Design review of a nanobody against the toxin RelE

The starting design is a 124-residue nanobody that lays its CDR3 along a strand of the bacterial addiction module toxin RelE, while CDR1, CDR2 and part of the framework meet a helical surface. All structures and binding outcomes here are computer predictions, not measurements.

Target sequence: MDYNFWFRAPRREGHRDLCRLDGSVRLRVLKALDKIAANPRPSSGSEPGYGKPLGNSGGTNLTGLFKVKLKRDGVRIVYKLEERDGVMLVIVIGMRTDDEVYREAARRKRAHGM

Starting nanobody: EVQLVESGGGLVQPGGSLRLSCAASRFTYGIRFMYWVRQAPGKGLEWVSEIEQESGTTKYPDSVKGRFTISRDNAKNTLYLQMNSLRPEDTAVYYCAADEFGGRGGWVRPTLYRGQGTLVTVSS

A model of the two together, with the target as the first chain:
């Protein structure tokens, strides 16, 4: 399954997250997003994959979302997969703690009716 | 698709100055950031400077701050890097890069373009 990463245009909150990063981190995140989109689901058997599926976290429901942590920069990326269109929808990019990123992901999920 | 062509590289003595140019063309959508990055022999890519197109805000890492200045001439679609007080450790291939954000319907995606590079050698 071939995916490309995208941001939802009207709100563009994930794109704004990207733009707030320092330039060196932003360039590494852009490279990582392309790499994640090539294998965005969890690893299965011998198949490579980057995403960790999310569920309830801190009293919020994140079911249907995935996360990748970029250890070097401490950046977390939360996204949703739209299989019909081959879209990896980037919801949150943050250098915050897991709890902070999950709360923001839940807020954006509710705000966009996801 | 965005085309970036760098020029202005060359050999310069330590303490000298050099100005790089990057001609940008063939963009269909807006460009959010333009960058200079460099690759020294045997090393990875290093971010050297950026300019946000809408605000004009510039940023630099400590290694070049105060010595390098990024600027843009919007009428000519040209990005510049003025490099002063050059040191041997500034020797690298310098690349111009740009984020073009484009989309379709309700979706937006930045695409990073990079030029072919121009060599700067700082040596006695």

Numbering runs sequentially along each chain, not by an antibody scheme. In CDR3, G106 and V108 form backbone hydrogen bonds with target A9 and F7, and W107 covers target W6, R8, V87 and L89. Binder R109 hydrogen-bonds to the backbone of target F5 and pairs with target D34, while binder P110 nestles against target F5, F7 and L30.

On the helical side, target R26 is held by a salt bridge from binder E50, a hydrogen bond from binder Y35 and the ring of binder F33. The binder's R32 and F33 touch target C19, and its Y35, W47 and L112 surround target L27. This design is the first running best, and each variant makes its replacements in the running best of the moment.

With F33Y/G106D, the modelled interaction gets weaker. The replacements add a hydroxyl to the ring lying against target C19 and R26, and a charged side chain to the glycine that bonds with target A9. The variant cannot be placed reliably, so its contacts cannot show which change is responsible.

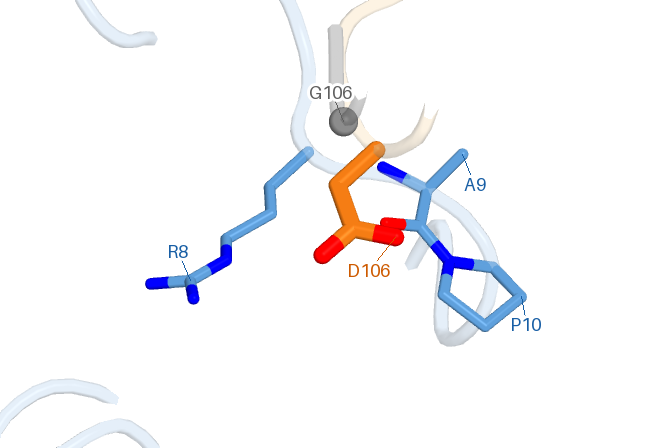
Binder G106D beside target R8, A9 and P10, with the old side chain gray, the new one orange and target residues blue. In every panel, a dashed line is a polar contact in that particular model; some don't hold up in repeat predictions, and the text doesn't count them.

D99F/F101L/R104A/V108Y weakens the modelled interaction. Binder F99 reaches target L18 and L30, binder L101 settles against target H15, and binder Y108 keeps its backbone bond while adding contact with target F7 and R12. Meanwhile binder R32 leaves target C19, and position 104 loses a faint touch on target W6. More packing evidently does not guarantee a better prediction.

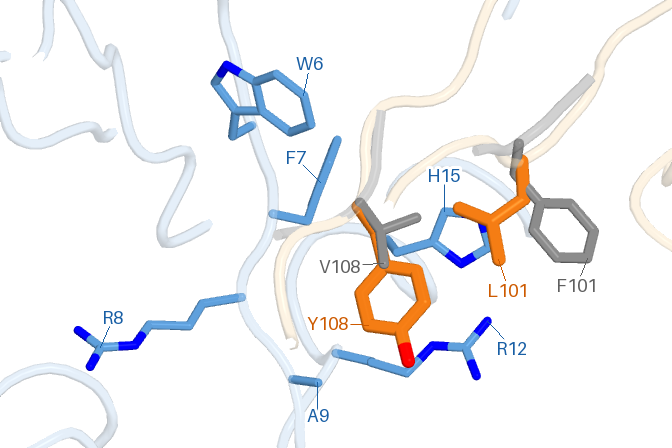
Binder V108Y and F101L with target W6, F7, R8, A9, R12 and H15.

Y35N/K59Y/P110L makes the modelled interaction much weaker, and no dependable pose emerges. Binder K59 only grazes target D22 to begin with, so the likelier causes are losing the tyrosine that bonds to target R26 or the proline seated on target F5, F7 and L30.

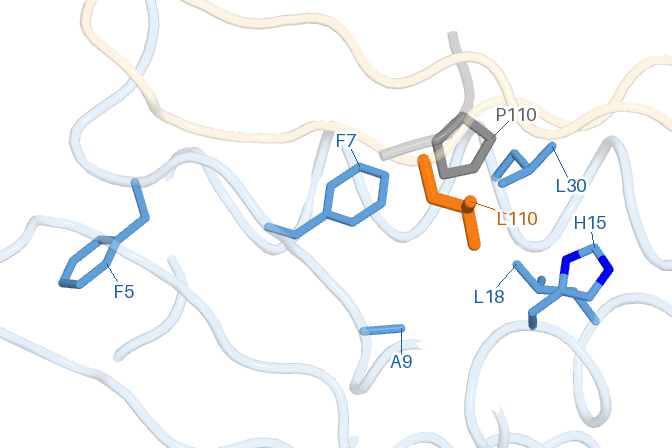
Binder P110L among target F5, F7, A9, H15, L18 and L30.

Under F33D/Y35A/L112I, the modelled interaction is far weaker. Two aromatic rings disappear from the patch around target C19, R26 and L27, and the leucine touching target L27 changes shape. Lost packing is a reasonable inference, though the variant's placement is too uncertain to confirm it.

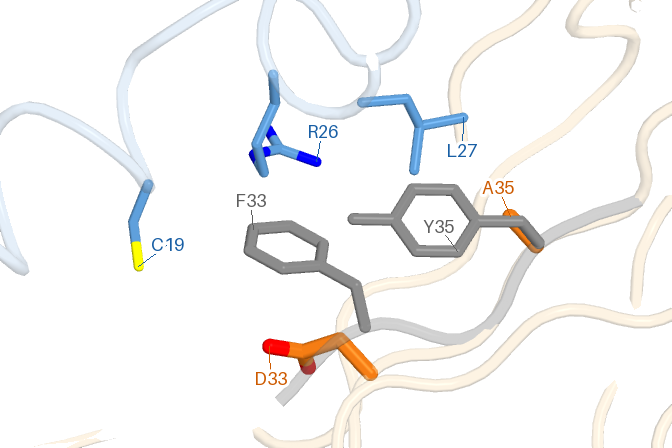
Binder F33D and Y35A, laid onto the earlier design's pose, near target C19, R26 and L27.

D99L/G106P/W107Y leaves the modelled interaction about the same. Leucine rests on target L30, which the aspartate hardly reaches, and proline preserves the backbone bond to target A9. Tyrosine keeps the tryptophan's contacts with target W6, V87 and L89 but not R8. Gains and losses may cancel, and the starting design remains the running best.

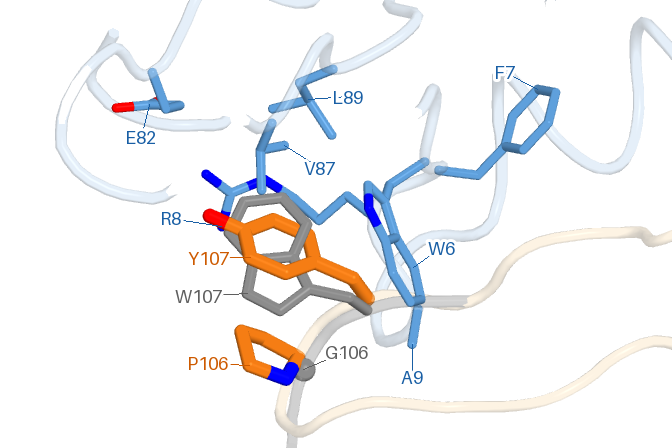
Binder W107Y and G106P with target W6, R8, A9, V87 and L89.

The variant F33W/Y35F/P110N has a much weaker modelled interaction. Phenylalanine lacks the hydroxyl that bonds to target R26, and asparagine brings a polar group to the hydrophobic patch of target F5, F7 and L30. Either could hurt, but there is no trustworthy pose to examine.

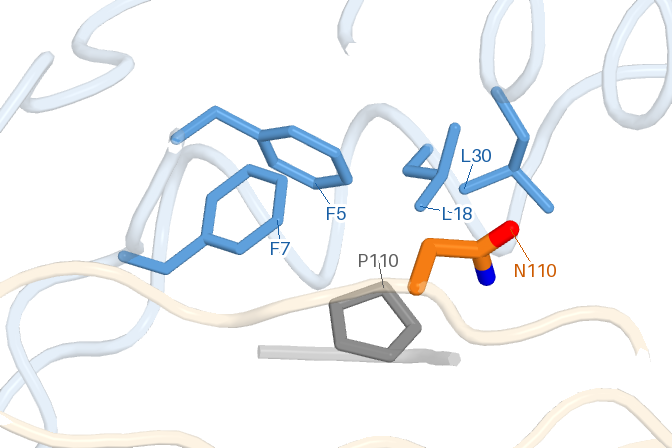
Binder P110N, superimposed on the earlier design's pose, with target F5, F7, L18 and L30.

R104I alone weakens the modelled interaction. The arginine only brushes target W6, and isoleucine makes no lasting contact. Nearby, binder V108 gains packing on target F7, but binder R109 loses its hydrogen bond to the backbone of target F5, so the cost may come indirectly through the loop's shape.

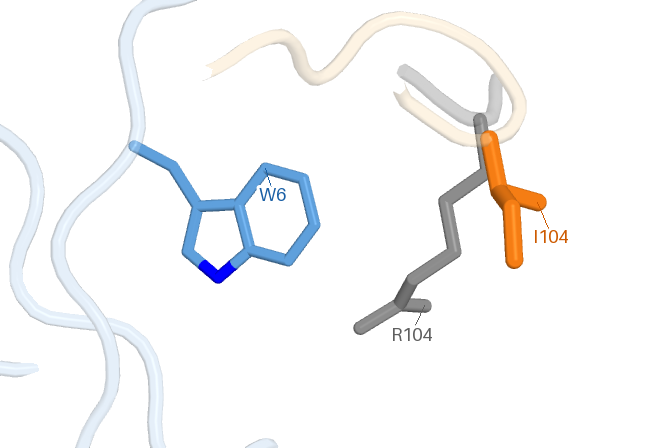
Binder R104I next to target W6.

With F33N/R104K/W107Y, the modelled interaction weakens sharply, and the pose becomes uncertain. W107Y has already appeared in a neutral variant, and lysine conserves the charge at 104. Suspicion therefore falls on removing the ring that covers target C19 and R26, although that replacement is not isolated.

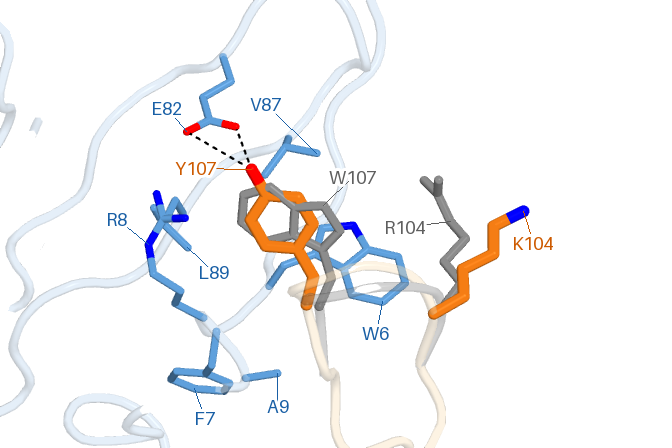
Binder W107Y and R104K with target W6, R8, E82, V87 and L89.

D99L/G106E/W107Y/V108I strengthens the modelled interaction, and all four replacements enter the running best. Binder L99 meets target L30, binder E106 adds a salt bridge to target R8, and binder Y107 hydrogen-bonds to target E82. Isoleucine extends the valine's packing from target A9 to F7 and H15, with both backbone bonds intact, and binder F101 gains target L18. Since the neutral variant also contains D99L and W107Y, the difference probably lies in the glutamate, the isoleucine or both.

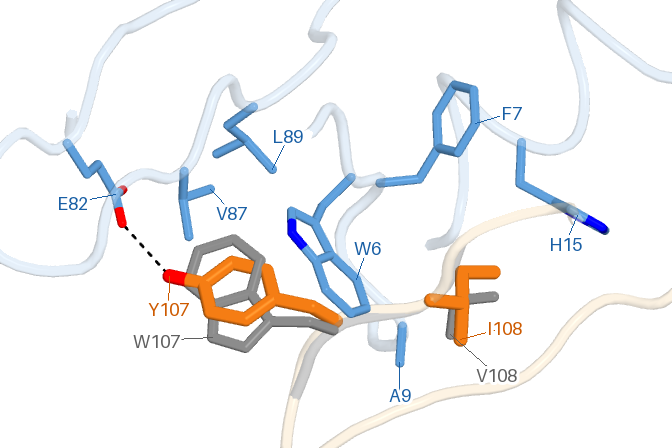
Binder W107Y and V108I with target W6, F7, A9, H15, E82, V87 and L89.

R104Y/L112G yields a far weaker modelled interaction. Tyrosine lies against target W6 as the arginine now does, but glycine gives up the leucine's contact with target L27. Uncovering that hydrophobic residue, and perhaps loosening the end of CDR3, is the more plausible cause.

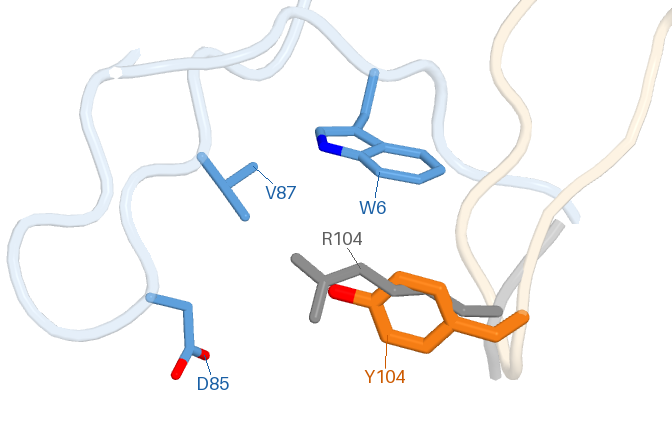
Binder R104Y near target W6, D85 and V87.

With E52D, the modelled interaction gets stronger, and the replacement is carried forward. This CDR2 side chain keeps its charge and shortens by one carbon. Neither version has a stable contact with the target, so the contacts do not explain the gain.

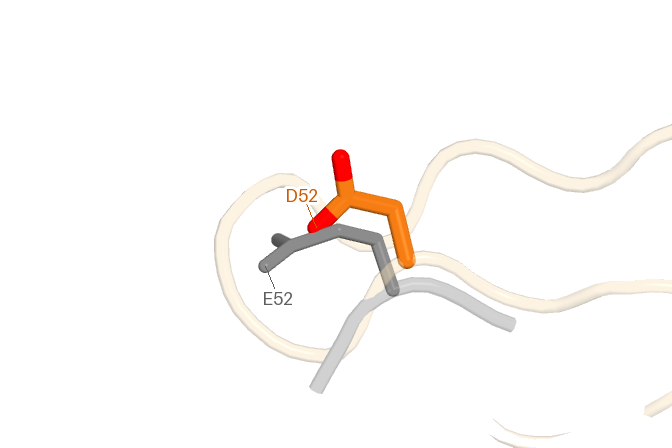
Binder E52D, with no target residue close enough to draw.

R32A makes the modelled interaction weaker. The arginine in CDR1 leans on target C19, and alanine does not reach it. As the only replacement in this variant, it suggests that a long side chain provides useful packing here, even without a salt bridge.

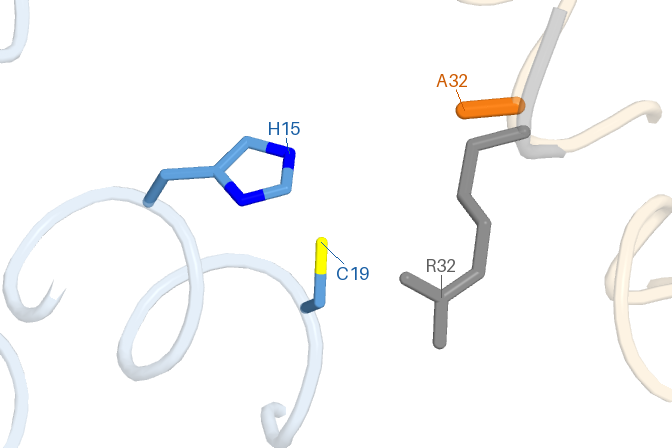
Binder R32A beside target H15 and C19.

After G30S, the modelled interaction is essentially unchanged. Neither glycine nor serine engages the target from this CDR1 position, and the running best stays as it is.

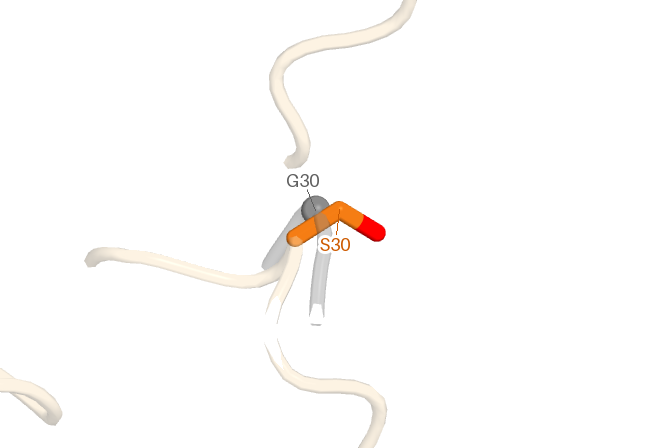
Binder G30S, with no target residue within drawing range.

G30S/G102K/G103D gives a stronger modelled interaction and becomes the running best. Binder D103 forms a salt bridge with R12 in a target loop, where glycine offers no contact, and binder I108 gains packing on target R8. The new serine and lysine stay clear of the target. With G30S neutral by itself, the salt bridge is the likeliest explanation, though the lysine may contribute indirectly.

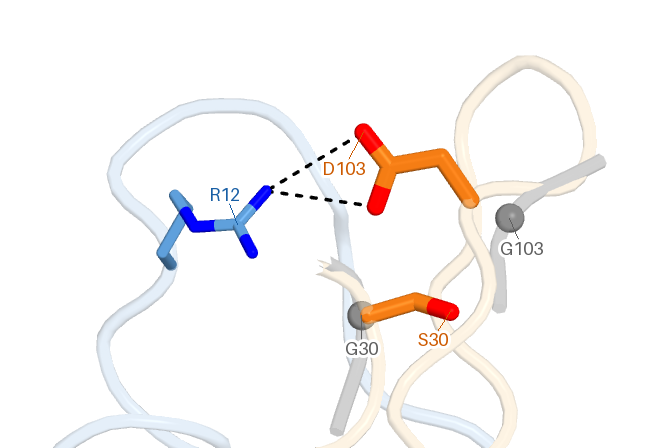
Binder G103D and G30S, shown with target R12.

The modelled interaction is much weaker with F33A/Y35A/Y107R. Arginine finds salt bridges with target E82 and D85 but leaves target L89, and the alanines abandon the rings' contacts with target C19, R26 and L27. Binder L99 and I108 also lose packing. The new charge pairs apparently cannot make up for stripping the helical side of the interface.

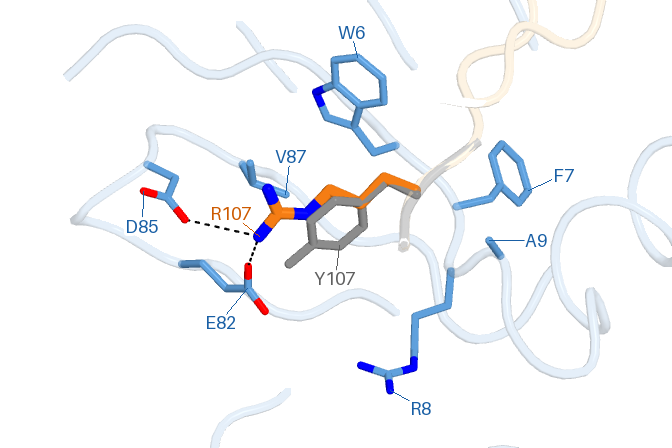
Binder Y107R with target W6, R8, E82, D85 and V87.

Y35L/E50W/L99I greatly weakens the modelled interaction. Leucine still touches target L27, and isoleucine lies against target R26 and L30. However, target R26 loses both its hydrogen bond and its salt bridge, and the bulky tryptophan scarcely meets it. Leaving a charged group in the interface without these partners is a likely penalty.

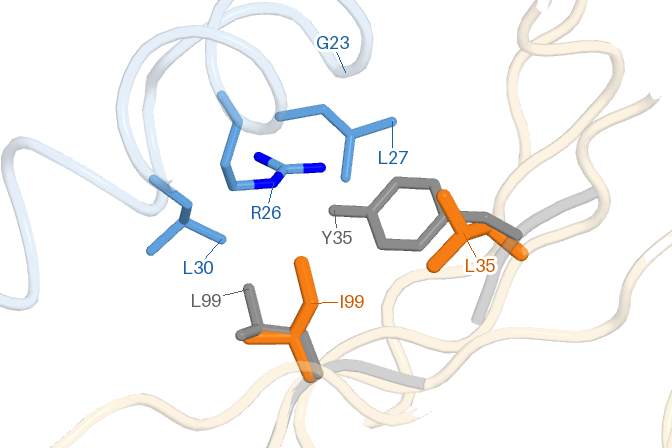
Binder L99I and Y35L facing target G23, R26, L27 and L30.

E54R/R104T makes the modelled interaction stronger, and both replacements join the running best. Position 54 in CDR2 has no persistent contact before or after, threonine gives up the arginine's packing on target W6, and binder I108 loses target R8. The contacts do not account for this gain, and neither replacement can be credited alone.

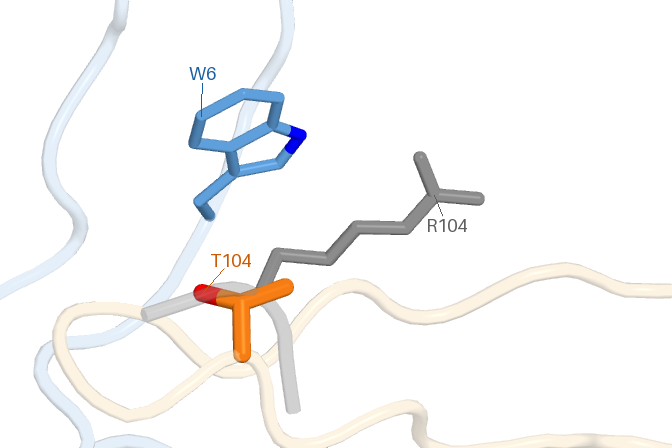
Binder R104T next to target W6.

With R32K/L99Q/I108F/P110V, the modelled interaction becomes far weaker. The first three positions keep their partners, while valine at 110 retains target F7 and trades target F5 for L18. Binder F101, though not replaced, loses its packing on target H15, L18 and C19. A bulkier residue at 108 or the loss of proline's rigidity may be rearranging CDR3.

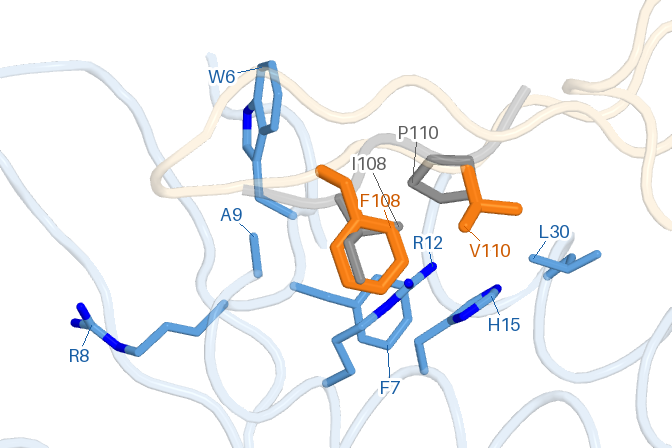
Binder I108F and P110V with target F7, A9, R12, H15 and L30.

F33W/Y35L leaves the modelled interaction roughly level and is not carried forward. Tryptophan covers target C19 and R26 as phenylalanine does, while leucine loses the tyrosine's contacts with target R26 and L27. The tyrosine's hydrogen bond thus seems dispensable, at least with a larger ring at binder position 33 and binder E50 in place. This points toward E50W as a cause of the earlier loss with Y35L/E50W/L99I.

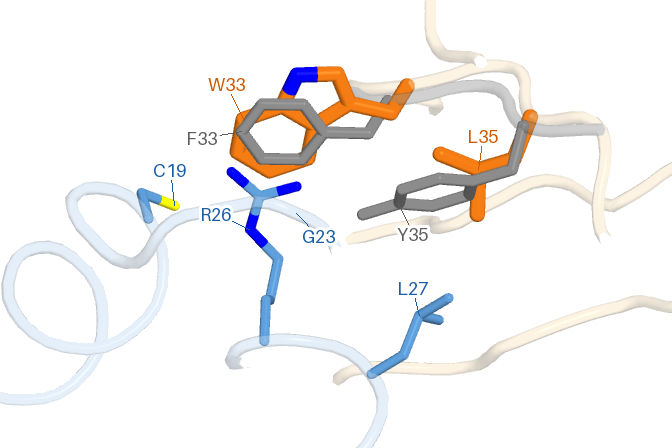
Binder F33W and Y35L with target C19, G23, R26 and L27.

The best design overall carries G30S/E52D/E54R/D99L/G102K/G103D/R104T/G106E/W107Y/V108I. Its modelled interaction is far stronger than that of the starting design, and its interface is predicted with confidence.

Final nanobody: EVQLVESGGGLVQPGGSLRLSCAASRFTYSIRFMYWVRQAPGKGLEWVSEIDQRSGTTKYPDSVKGRFTISRDNAKNTLYLQMNSLRPEDTAVYYCAALEFKDTGEYIRPTLYRGQGTLVTVSS

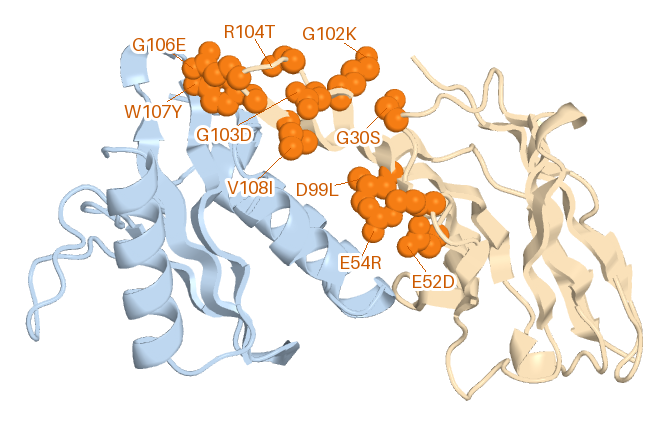
The whole final complex, with the target pale blue, the binder pale orange and side chains that differ from the start as orange spheres.

Against this target, the predictions favor a CDR3 that pairs its backbone with target F7 and A9 and covers the surrounding surface with hydrophobic side chains. In the best design, these are an aromatic residue at 107 on target W6 and L89, isoleucine at 108 on target F7, A9, R12 and H15, and proline at 110 on target F5 and F7. Binder F101 covers target H15, L18 and C19, and leucines at 99 and 112 cover target L30 and L27. Acidic residues at 103 and 106 accompany predicted gains near target R12 and R8, although only the salt bridge to target R12 persists in the final model.

On the helical side, the predictions favor a long side chain at binder position 32 beside target C19, an aromatic ring at 33, and glutamate at 50 to pair with target R26. Binder Y35 suits that patch but appears replaceable in some settings. The changes to avoid are small or polar residues at 33, a bulky uncharged residue at 50, glycine at 112 and replacement of binder P110, bearing in mind that each is seen only alongside other replacements. Extra contacts alone are a poor guide, and positions just off the interface, such as binder 52, can still strengthen the modelled interaction.